# Designing a nanobody against a bacterial nucleic acid-binding domain

The target is a nucleic acid-binding domain protein from Actinomycetaceae. Its site combines strand residues, including Arg27, Ile70 and Tyr72, with loops bearing Pro24, Val25, Leu42, Arg45 and the stretch from Ala63 to Ala68. Every structure and binding outcome here is a computer prediction, not a measurement.

Target sequence: MTAGRRELSGTVTAITYPGLGSSPVLRMSMRTEDGTVTLAFLGRRDIHCIEVGSSLRVRGILAGRRGAAILYNPDYTVTPRGKDDG

Starting nanobody: QVQLVESGGGSVQAGGSLRLSCAASGSTDDLILMGWFRQAPGKEREGVAALIVRSGTTYYANSVKGRFTVSLDNAKNTVYLQMNSLKPEDTALYYCAADAVEDDDYGNPYIPMYWGQGTQVTVSA

Modelled complex:
């Protein structure tokens, strides 16, 4: 039942970089109009074009439970930054 | 909380097969993703394969695609890694990992990652 990919847009509010010797999973928090979603990139340690404050459009299969939303290995596009109110 | 126990590692000749198992226990209803990582001597840990528990969606590293298969037995809360056509470069310590939802002290959900102790796979030429 993969009803198709979801597309979300928002602003990166936090990035957790894997440390030396830790799992190669890059995690980001992205604030959207409908709440915060976690982006997890399995096998990545950094994405140089993304920093806190970046605006992204992401596409992927939404996973998660009990109000915790996460996308694994989403397709992403860094979009032009909007105005301050978003 | 979730505990992960790997098994099935060992030594095999190139071209051979092994099947790794990882049994999950504890708060297993909160699992989102289970998967496998590996670390060879002198190299950084890398992702191998992963599976989203509810949807069955799988992810594979390019180096193992077509040779390795990740699968889940829901009745046993056990994820498997079937490794076929093994090569010496697959020699590594293999770790099971899982994302699970938990609540912090304030009732807010978050997604910590849990790890097993690792099981050694050695592939000889």
């Amino acid at each position: 039942m993969t009803a198709g990919r979801r597309e979300l847009s928002g602003t990166v509010t936090a990035i957790t970089y894997p440390g030396l010797g830790s799992s190669p999973v890059l995690r980001m928090s992205m604030r959207t109009e409908d709440g915060t979603v976690t982006l997890a990139f399995l096998g990545r340690r950094d994405i140089h074009c993304i920093e806190v404050g970046s605006s992204l459009r992401v596409r992927g299969i939404l996973a998660g439970r009990r109000g915790a939303a996460i996308l694994y290995n989403p397709d992403y596009t860094v979009t032009p930054r909007g105005k301050d109110d978003g | 909380q979730v505990q992960l126990v790997e098994s099935g590692g060992g030594s095999v000749q190139a071209g051979g097969s092994l099947r790794l198992s990882c049994a999950a226990s504890g708060s297993t209803d909160d699992l989102i993703l289970m998967g496998w990582f590996r670390q060879a001597p002198g190299k950084e840990r890398e992702g191998v394969a992963a599976l989203i528990v509810r949807s069955g969606t799988t992810y594979y590293a390019n180096s193992v695609k077509g040779r390795f298969t990740v699968s889940l037995d829901n009745a046993k809360n056990t994820v498997y890694l079937q490794m076929n056509s093994l090569k010496p470069e697959d020699t590594a310590l293999y770790y099971c990992a899982a994302d699970a939802v938990e609540d912090d002290d304030y009732g807010n959900p978050y997604i910590p990652m849990y790890w097993g102790q690792g099981t050694q796979v050695t592939v000889s030429a």

Numbering is sequential along each chain and follows no antibody scheme. Target residues are marked as such; all others are the nanobody's. Each trial mutates the parent, the best design so far, which carries on unless replaced.

## Trial 1: glutamine in place of Arg54, methionine in place of Pro109, tyrosine in place of Ile111

Arg54 in CDR2 lies against the like-charged target Arg65. In CDR3, Pro109 and Ile111 touch target Ala68, and Ile111 also meets target Ile70. Do these mutations improve the fit?

No, predicted binding worsens. Met109 adds target Arg65 and Gly67, and Tyr111 reaches target Thr38 and hydrogen-bonds to the target Ala68 backbone. Gln54 only grazes the target. Asp29 loses its backbone hydrogen bond to target Arg65, so the bulkier side chains may shift the nanobody.

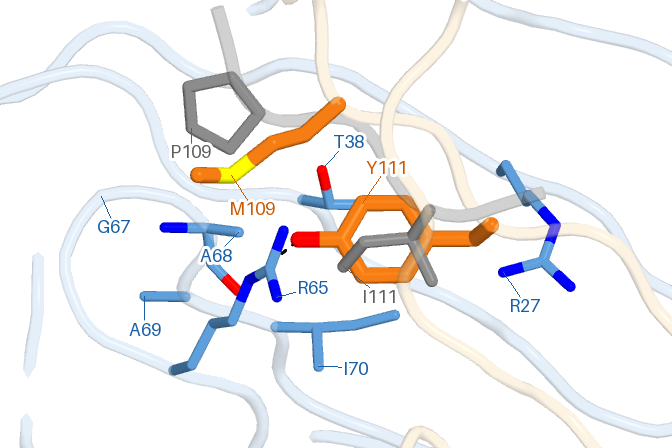
Tyr111 and Met109 (orange) replace isoleucine and proline (gray) near target Thr38, Arg65, Ala68 and Ile70 (blue). Throughout, dashed lines are the polar contacts of just the one model drawn; a bond that most other predictions lack is treated as absent in the text.

## Trial 2: glutamate in place of Asp99, isoleucine in place of Asp103, alanine in place of Pro109

In CDR3, Asp99 pairs with target Arg27 and hydrogen-bonds to target Tyr72, Asp103 pairs with target Arg66, and Pro109 touches target Ala68. How is the favourability of binding affected?

It is predicted to fall. Glu99 preserves aspartate's contacts, but Ile103 forfeits the salt bridge and Ala109 hardly reaches the target, making those two the likelier causes.

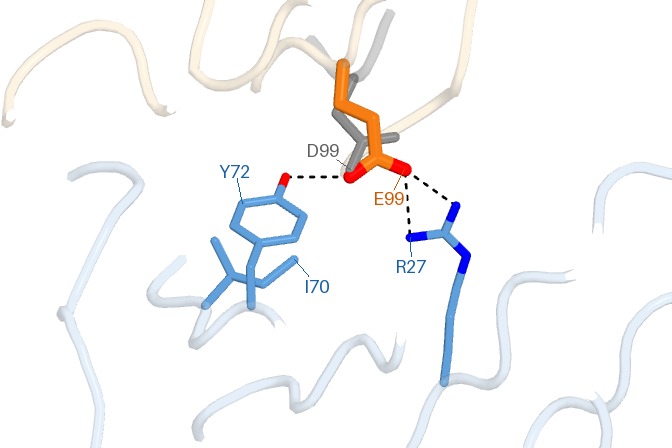
Glutamate replaces Asp99 beside target Arg27, Ile70 and Tyr72.

## Trial 3: glutamine in place of Asp30, arginine in place of Ile52, isoleucine in place of Asp103

Asp30 in CDR1 and Asp103 both form salt bridges with target Arg66, while Ile52 in CDR2 rests on target Tyr72. Is this variant predicted to bind worse than the parent?

Yes, far worse, and no reliable pose emerges. Removing two negative charges and adding a positive one probably suits this arginine-rich surface poorly.

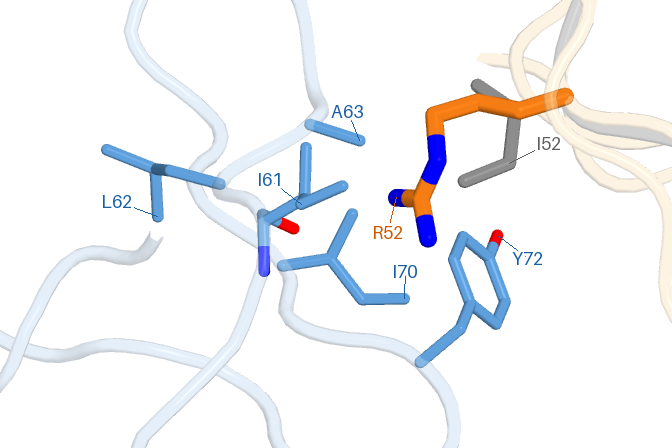
Arginine replaces Ile52, overlaid on the parent's pose near target Ile61, Ala63 and Tyr72.

## Trial 4: threonine in place of Ile32, histidine in place of Leu33

Both CDR1 residues lean on target Tyr72, and Ile32 also meets target Gly64 and Ile70. Would the variant bind any differently?

Yes, much more weakly in the prediction, with no dependable placement. Polar side chains probably make poor cover for this hydrophobic patch.

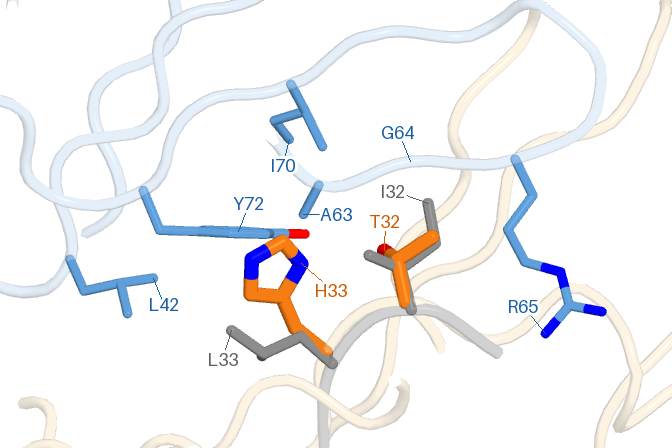
Thr32 and His33 are overlaid on the parent's pose near target Leu42, Ile70 and Tyr72.

## Trial 5: methionine in place of Asp30, glycine in place of Tyr59, tyrosine in place of Asp99

Asp30 pairs with target Arg66, and Asp99 links target Arg27 and Tyr72. Tyr59 in CDR2 touches target Leu42, Tyr72 and Asn73, hydrogen-bonding to that tyrosine's backbone. What affinity change is expected?

A large decrease, with the pose left uncertain. The mutations remove two acidic groups and an aromatic ring, and any of these losses could contribute.

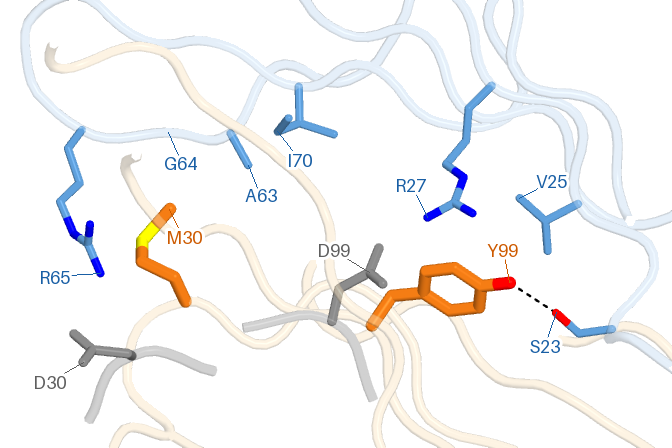
Tyr99 and Met30 replace aspartates, shown with target Val25, Arg27, Arg65 and Ile70.

## Trial 6: glutamate in place of Asp30, glutamine in place of Leu31

Asp30 pairs with target Arg66, while its CDR1 neighbour Leu31 brushes target Arg65. If the parent acquires these mutations, which way does binding move?

Downward, the prediction says. Glu30 pairs with target Arg65 instead, and Gln31 makes no lasting contact. Asp29 loses its hydrogen bond and Ile32 leaves target Tyr72, suggesting that CDR1 is displaced even though its charge is preserved.

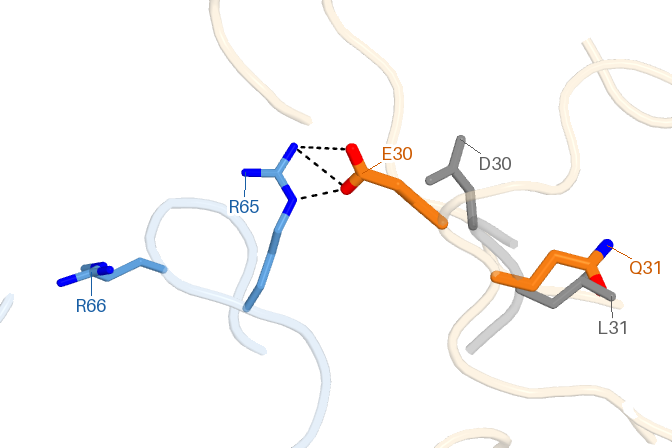
Glu30 and Gln31 replace aspartate and leucine near target Arg65 and Arg66.

## Trial 7: glutamine in place of Asp30, aspartate in place of Leu33

Asp30 makes its salt bridge to target Arg66, and Leu33 sits against target Tyr72. Does this pair improve complementarity?

No, predicted binding worsens sharply, and no convincing complex forms. The negative charge moves from beside an arginine to a hydrophobic patch, where shedding its water is probably costly.

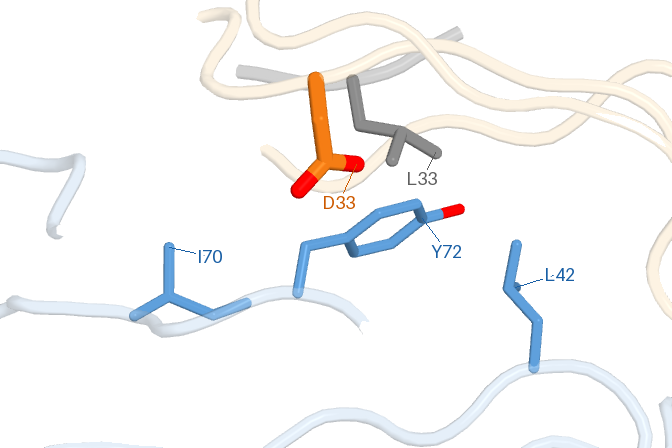
Aspartate replaces Leu33 near target Leu42, Ile70 and Tyr72.

## Trial 8: leucine in place of Ile32, isoleucine in place of Val101, glutamate in place of Pro112

Ile32 touches target Gly64, Ile70 and Tyr72. In CDR3, Val101 meets target Arg65 and Ala68 and makes a backbone hydrogen bond to target Arg66; Pro112 has no stable contact. What happens to the favourability of binding?

It is predicted to rise, and this variant becomes the parent. Leu32 touches the same partners more lightly, Ile101 adds target Gly64 but loses the hydrogen bond, and Glu112 stays clear of the target. Asp30 and Asp103 now pair with target Arg65, and Arg54 no longer crowds it. Better charge matching may explain the gain, though no single mutation can be credited.

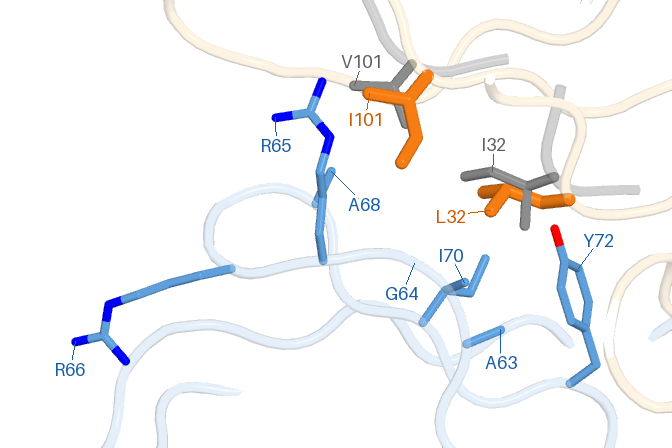
Leu32 and Ile101 replace isoleucine and valine near target Gly64, Arg65, Ala68 and Tyr72.

## Trial 9: serine in place of Arg54, proline in place of Thr58

Neither CDR2 residue keeps a contact with the target in the new parent. Is this variant predicted to bind worse?

No, it is predicted to bind better, and becomes the parent. Ser54 skims target Ala63, and Pro58 makes no firm contact. Leu32 settles against target Ala63, while Tyr59 releases target Tyr72. The contacts offer little explanation; reduced positive charge or a stiffer CDR2 might help.

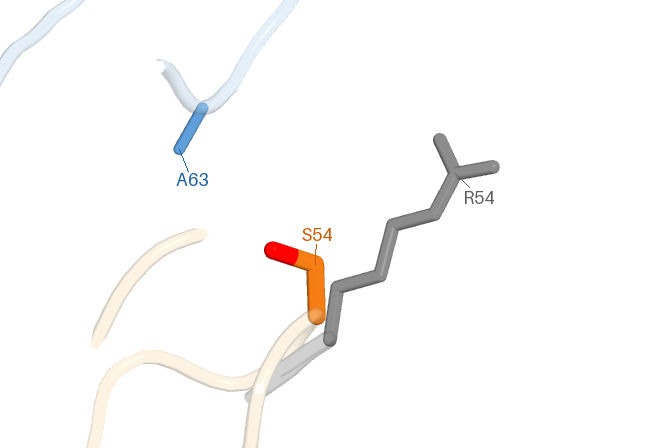
Serine replaces Arg54 near target Ala63.

## Trial 10: tryptophan in place of Tyr59, tyrosine in place of Met113

Tyr59 now rests on target Leu42, and Met113 in CDR3 on target Val25. Would these larger rings change binding?

No, the prediction is essentially the same, so the parent stays. Trp59 adds target Gly43, and Tyr113 moves to target Arg27. Those contacts may offset the loss of Asp99's salt bridge and some CDR1 packing.

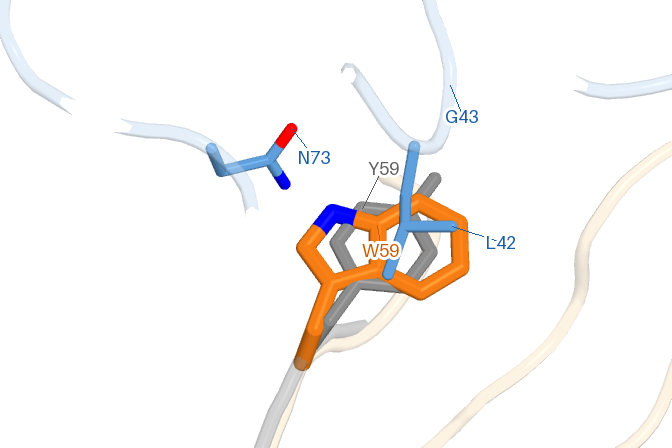
Tryptophan replaces Tyr59 beside target Leu42, Gly43 and Asn73.

## Trial 11: glutamine in place of Asp30, proline in place of Leu32, isoleucine in place of Leu33

Asp30 pairs with target Arg65. Both leucines touch target Tyr72, with Leu32 also on target Ala63 and Leu33 on target Leu42. What is the expected affinity change?

A large decrease. Gln30 offers only a hydrogen bond, Pro32 trades target Ala63 for Ile70, and Ile33 loses target Leu42. Proline and a β-branched side chain may distort CDR1, so hydrophobicity alone seems insufficient here.

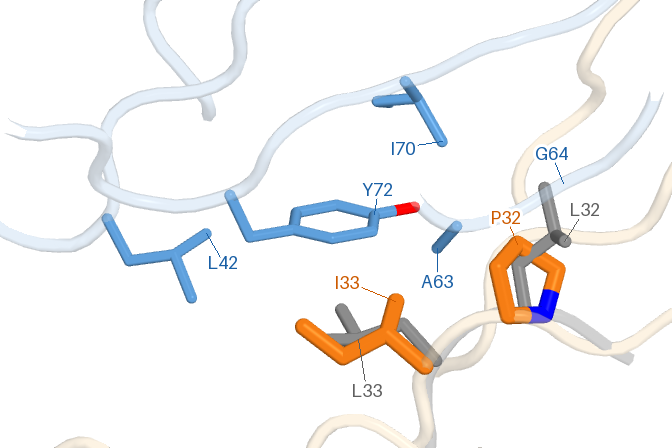
Pro32 and Ile33 replace leucines near target Leu42, Ala63, Ile70 and Tyr72.

## Trial 12: phenylalanine in place of Tyr59, glutamine in place of Ile101, asparagine in place of Ile111

Tyr59 touches target Leu42. Ile101 lies along target Gly64, Arg65 and Ala68, and Ile111 covers target Ala68 and Ile70. With these mutations, which way would binding move?

Most likely downward, by prediction. Phe59 shifts to target Tyr72 and Asn73, Gln101 hydrogen-bonds to the target backbone at Arg65 and Ala68, and Asn111 makes only glancing contact. The new bonds apparently cannot repay the lost hydrophobic packing and Asp30's broken salt bridge.

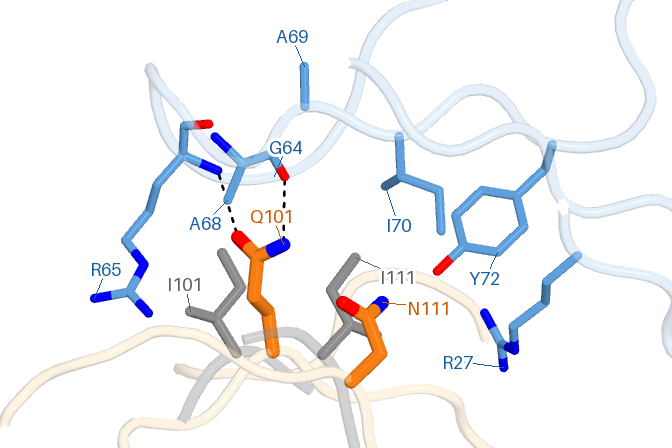
Gln101 and Asn111 replace isoleucines near target Arg65, Ala68 and Ile70.

## Trial 13: glycine in place of Ile52, valine in place of Ile101

Ile52 touches target Tyr72, and Ile101 meets target Gly64, Arg65 and Ala68. Do smaller residues improve the fit?

No, predicted binding is about unchanged, and the parent stays. Gly52 loses its contact, and Val101 gives up only target Gly64. Neither lost contact appears essential.

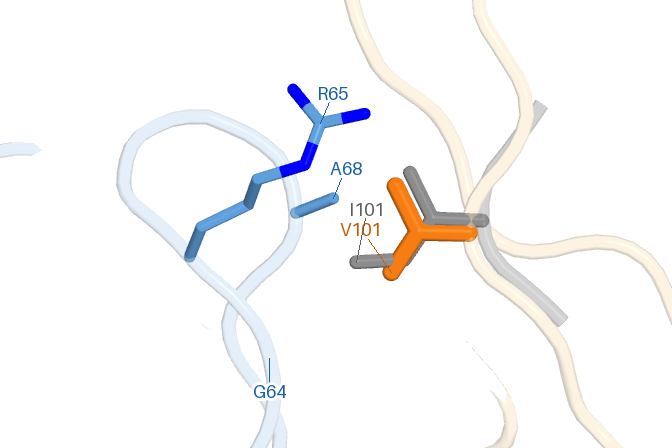
Valine replaces Ile101 beside target Gly64, Arg65 and Ala68.

## Trial 14: valine in place of Ile52, aspartate in place of Ser54, glycine in place of Thr57

Ile52 rests on target Tyr72, while Ser54 and Thr57 brush target Ala63 and Ile61, respectively. How does the favourability of binding respond to these CDR2 mutations?

It is predicted to drop. Val52 keeps its contact, but Asp54 and Gly57 lose theirs. These small losses explain little; a more flexible loop or a charge without a partner may be responsible.

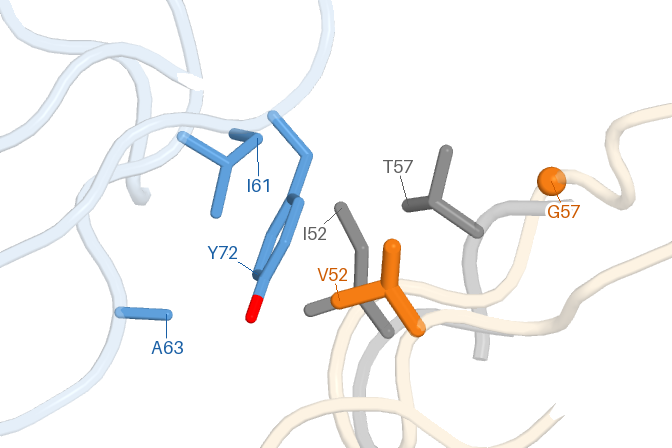
Val52 and Gly57 replace isoleucine and threonine near target Ile61, Ala63 and Tyr72.

## Trial 15: asparagine in place of Asp30, alanine in place of Ser54, glutamine in place of Tyr110

Asp30 pairs with target Arg65, Ser54 skims target Ala63, and Tyr110 in CDR3 grazes target Ala68. Is this variant predicted to bind worse than the parent?

No, they are comparable, and the parent stays. Asn30 only brushes target Arg65, Ala54 loses contact, and Gln110 still grazes target Ala68. Asp30's salt bridge seems dispensable here, perhaps because Asp103 serves the same arginine.

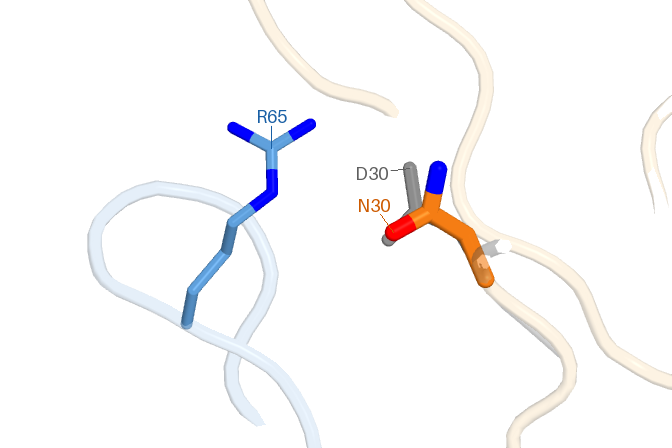
Asparagine replaces Asp30 beside target Arg65.

## Trial 16: valine in place of Tyr59, phenylalanine in place of Met113

Tyr59 lies against target Leu42, and Met113 against target Val25. Would this variant bind any differently?

Yes, it is predicted to bind far more weakly. Val59 still touches target Leu42, and Phe113 adds target Pro24, so the contacts do not explain the fall. Since Trp59 with Tyr113 is tolerated, losing the large ring at 59 is a plausible cause.

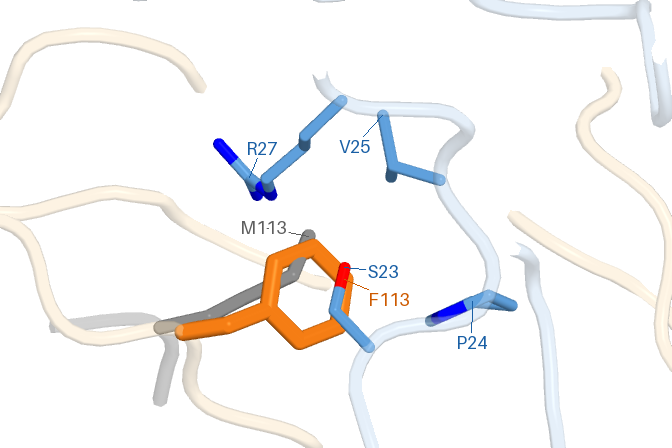
Phenylalanine replaces Met113 near target Pro24, Val25 and Arg27.

## Trial 17: isoleucine in place of Leu32, arginine in place of Asp99

Leu32 touches target Ala63 and Tyr72, while Asp99 links target Arg27 and Tyr72. What affinity change is expected?

A large decrease, with no trustworthy pose. The starting design docks with Ile32, so suspicion falls on Arg99, which would put a positive charge beside target Arg27.

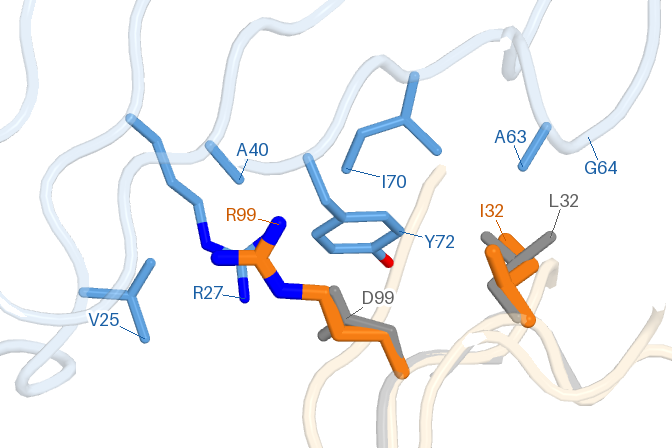
Ile32 and Arg99 are overlaid on the parent's pose near target Arg27, Ile70 and Tyr72.

## The final design and what the target wants

The best design comes from trial 9, carrying Leu32, Ile101 and Glu112 from trial 8 along with Ser54 and Pro58. It is predicted to bind far better than the starting nanobody, with a confidently modelled interface.

Final nanobody: QVQLVESGGGSVQAGGSLRLSCAASGSTDDLLLMGWFRQAPGKEREGVAALIVSSGTPYYANSVKGRFTVSLDNAKNTVYLQMNSLKPEDTALYYCAADAIEDDDYGNPYIEMYWGQGTQVTVSA

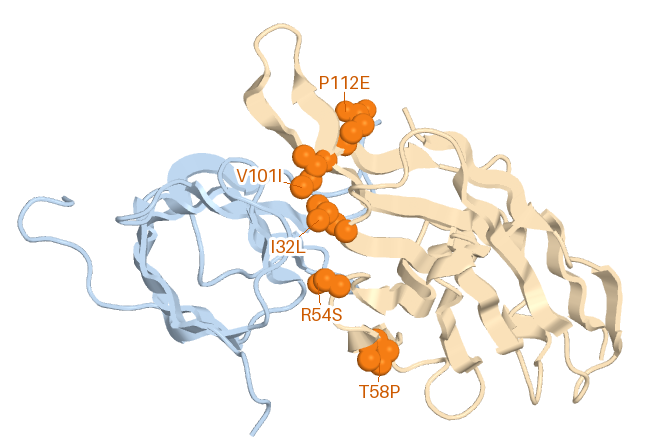
The final complex shows the target in pale blue and the nanobody in pale orange, with changed side chains as orange spheres.

The predictions favor hydrophobic cover around target Tyr72, with leucines at 32 and 33, and a large aromatic residue at 59 against target Leu42. Along target Gly64 to Ile70, they favor compact nonpolar side chains: isoleucine or valine at 101, proline at 109 and isoleucine at 111. Phe37, Met113 and Trp115 cover target Pro24 and Val25, though only position 113 is varied here.

They also favor acids facing the target's arginines: Asp99 at target Arg27, Asp103 at target Arg65 and the untested Glu44 at target Arg45. Position 30 can accept asparagine, 52 can accept glycine, and 54 does well with a small neutral residue.

Because every trial combines mutations, these preferences remain inferences. The predictions argue against arginine at 52 or 99, polar residues at 32 or 33, proline at 32, small residues at 59, and trading CDR3's hydrophobic packing for hydrogen bonds.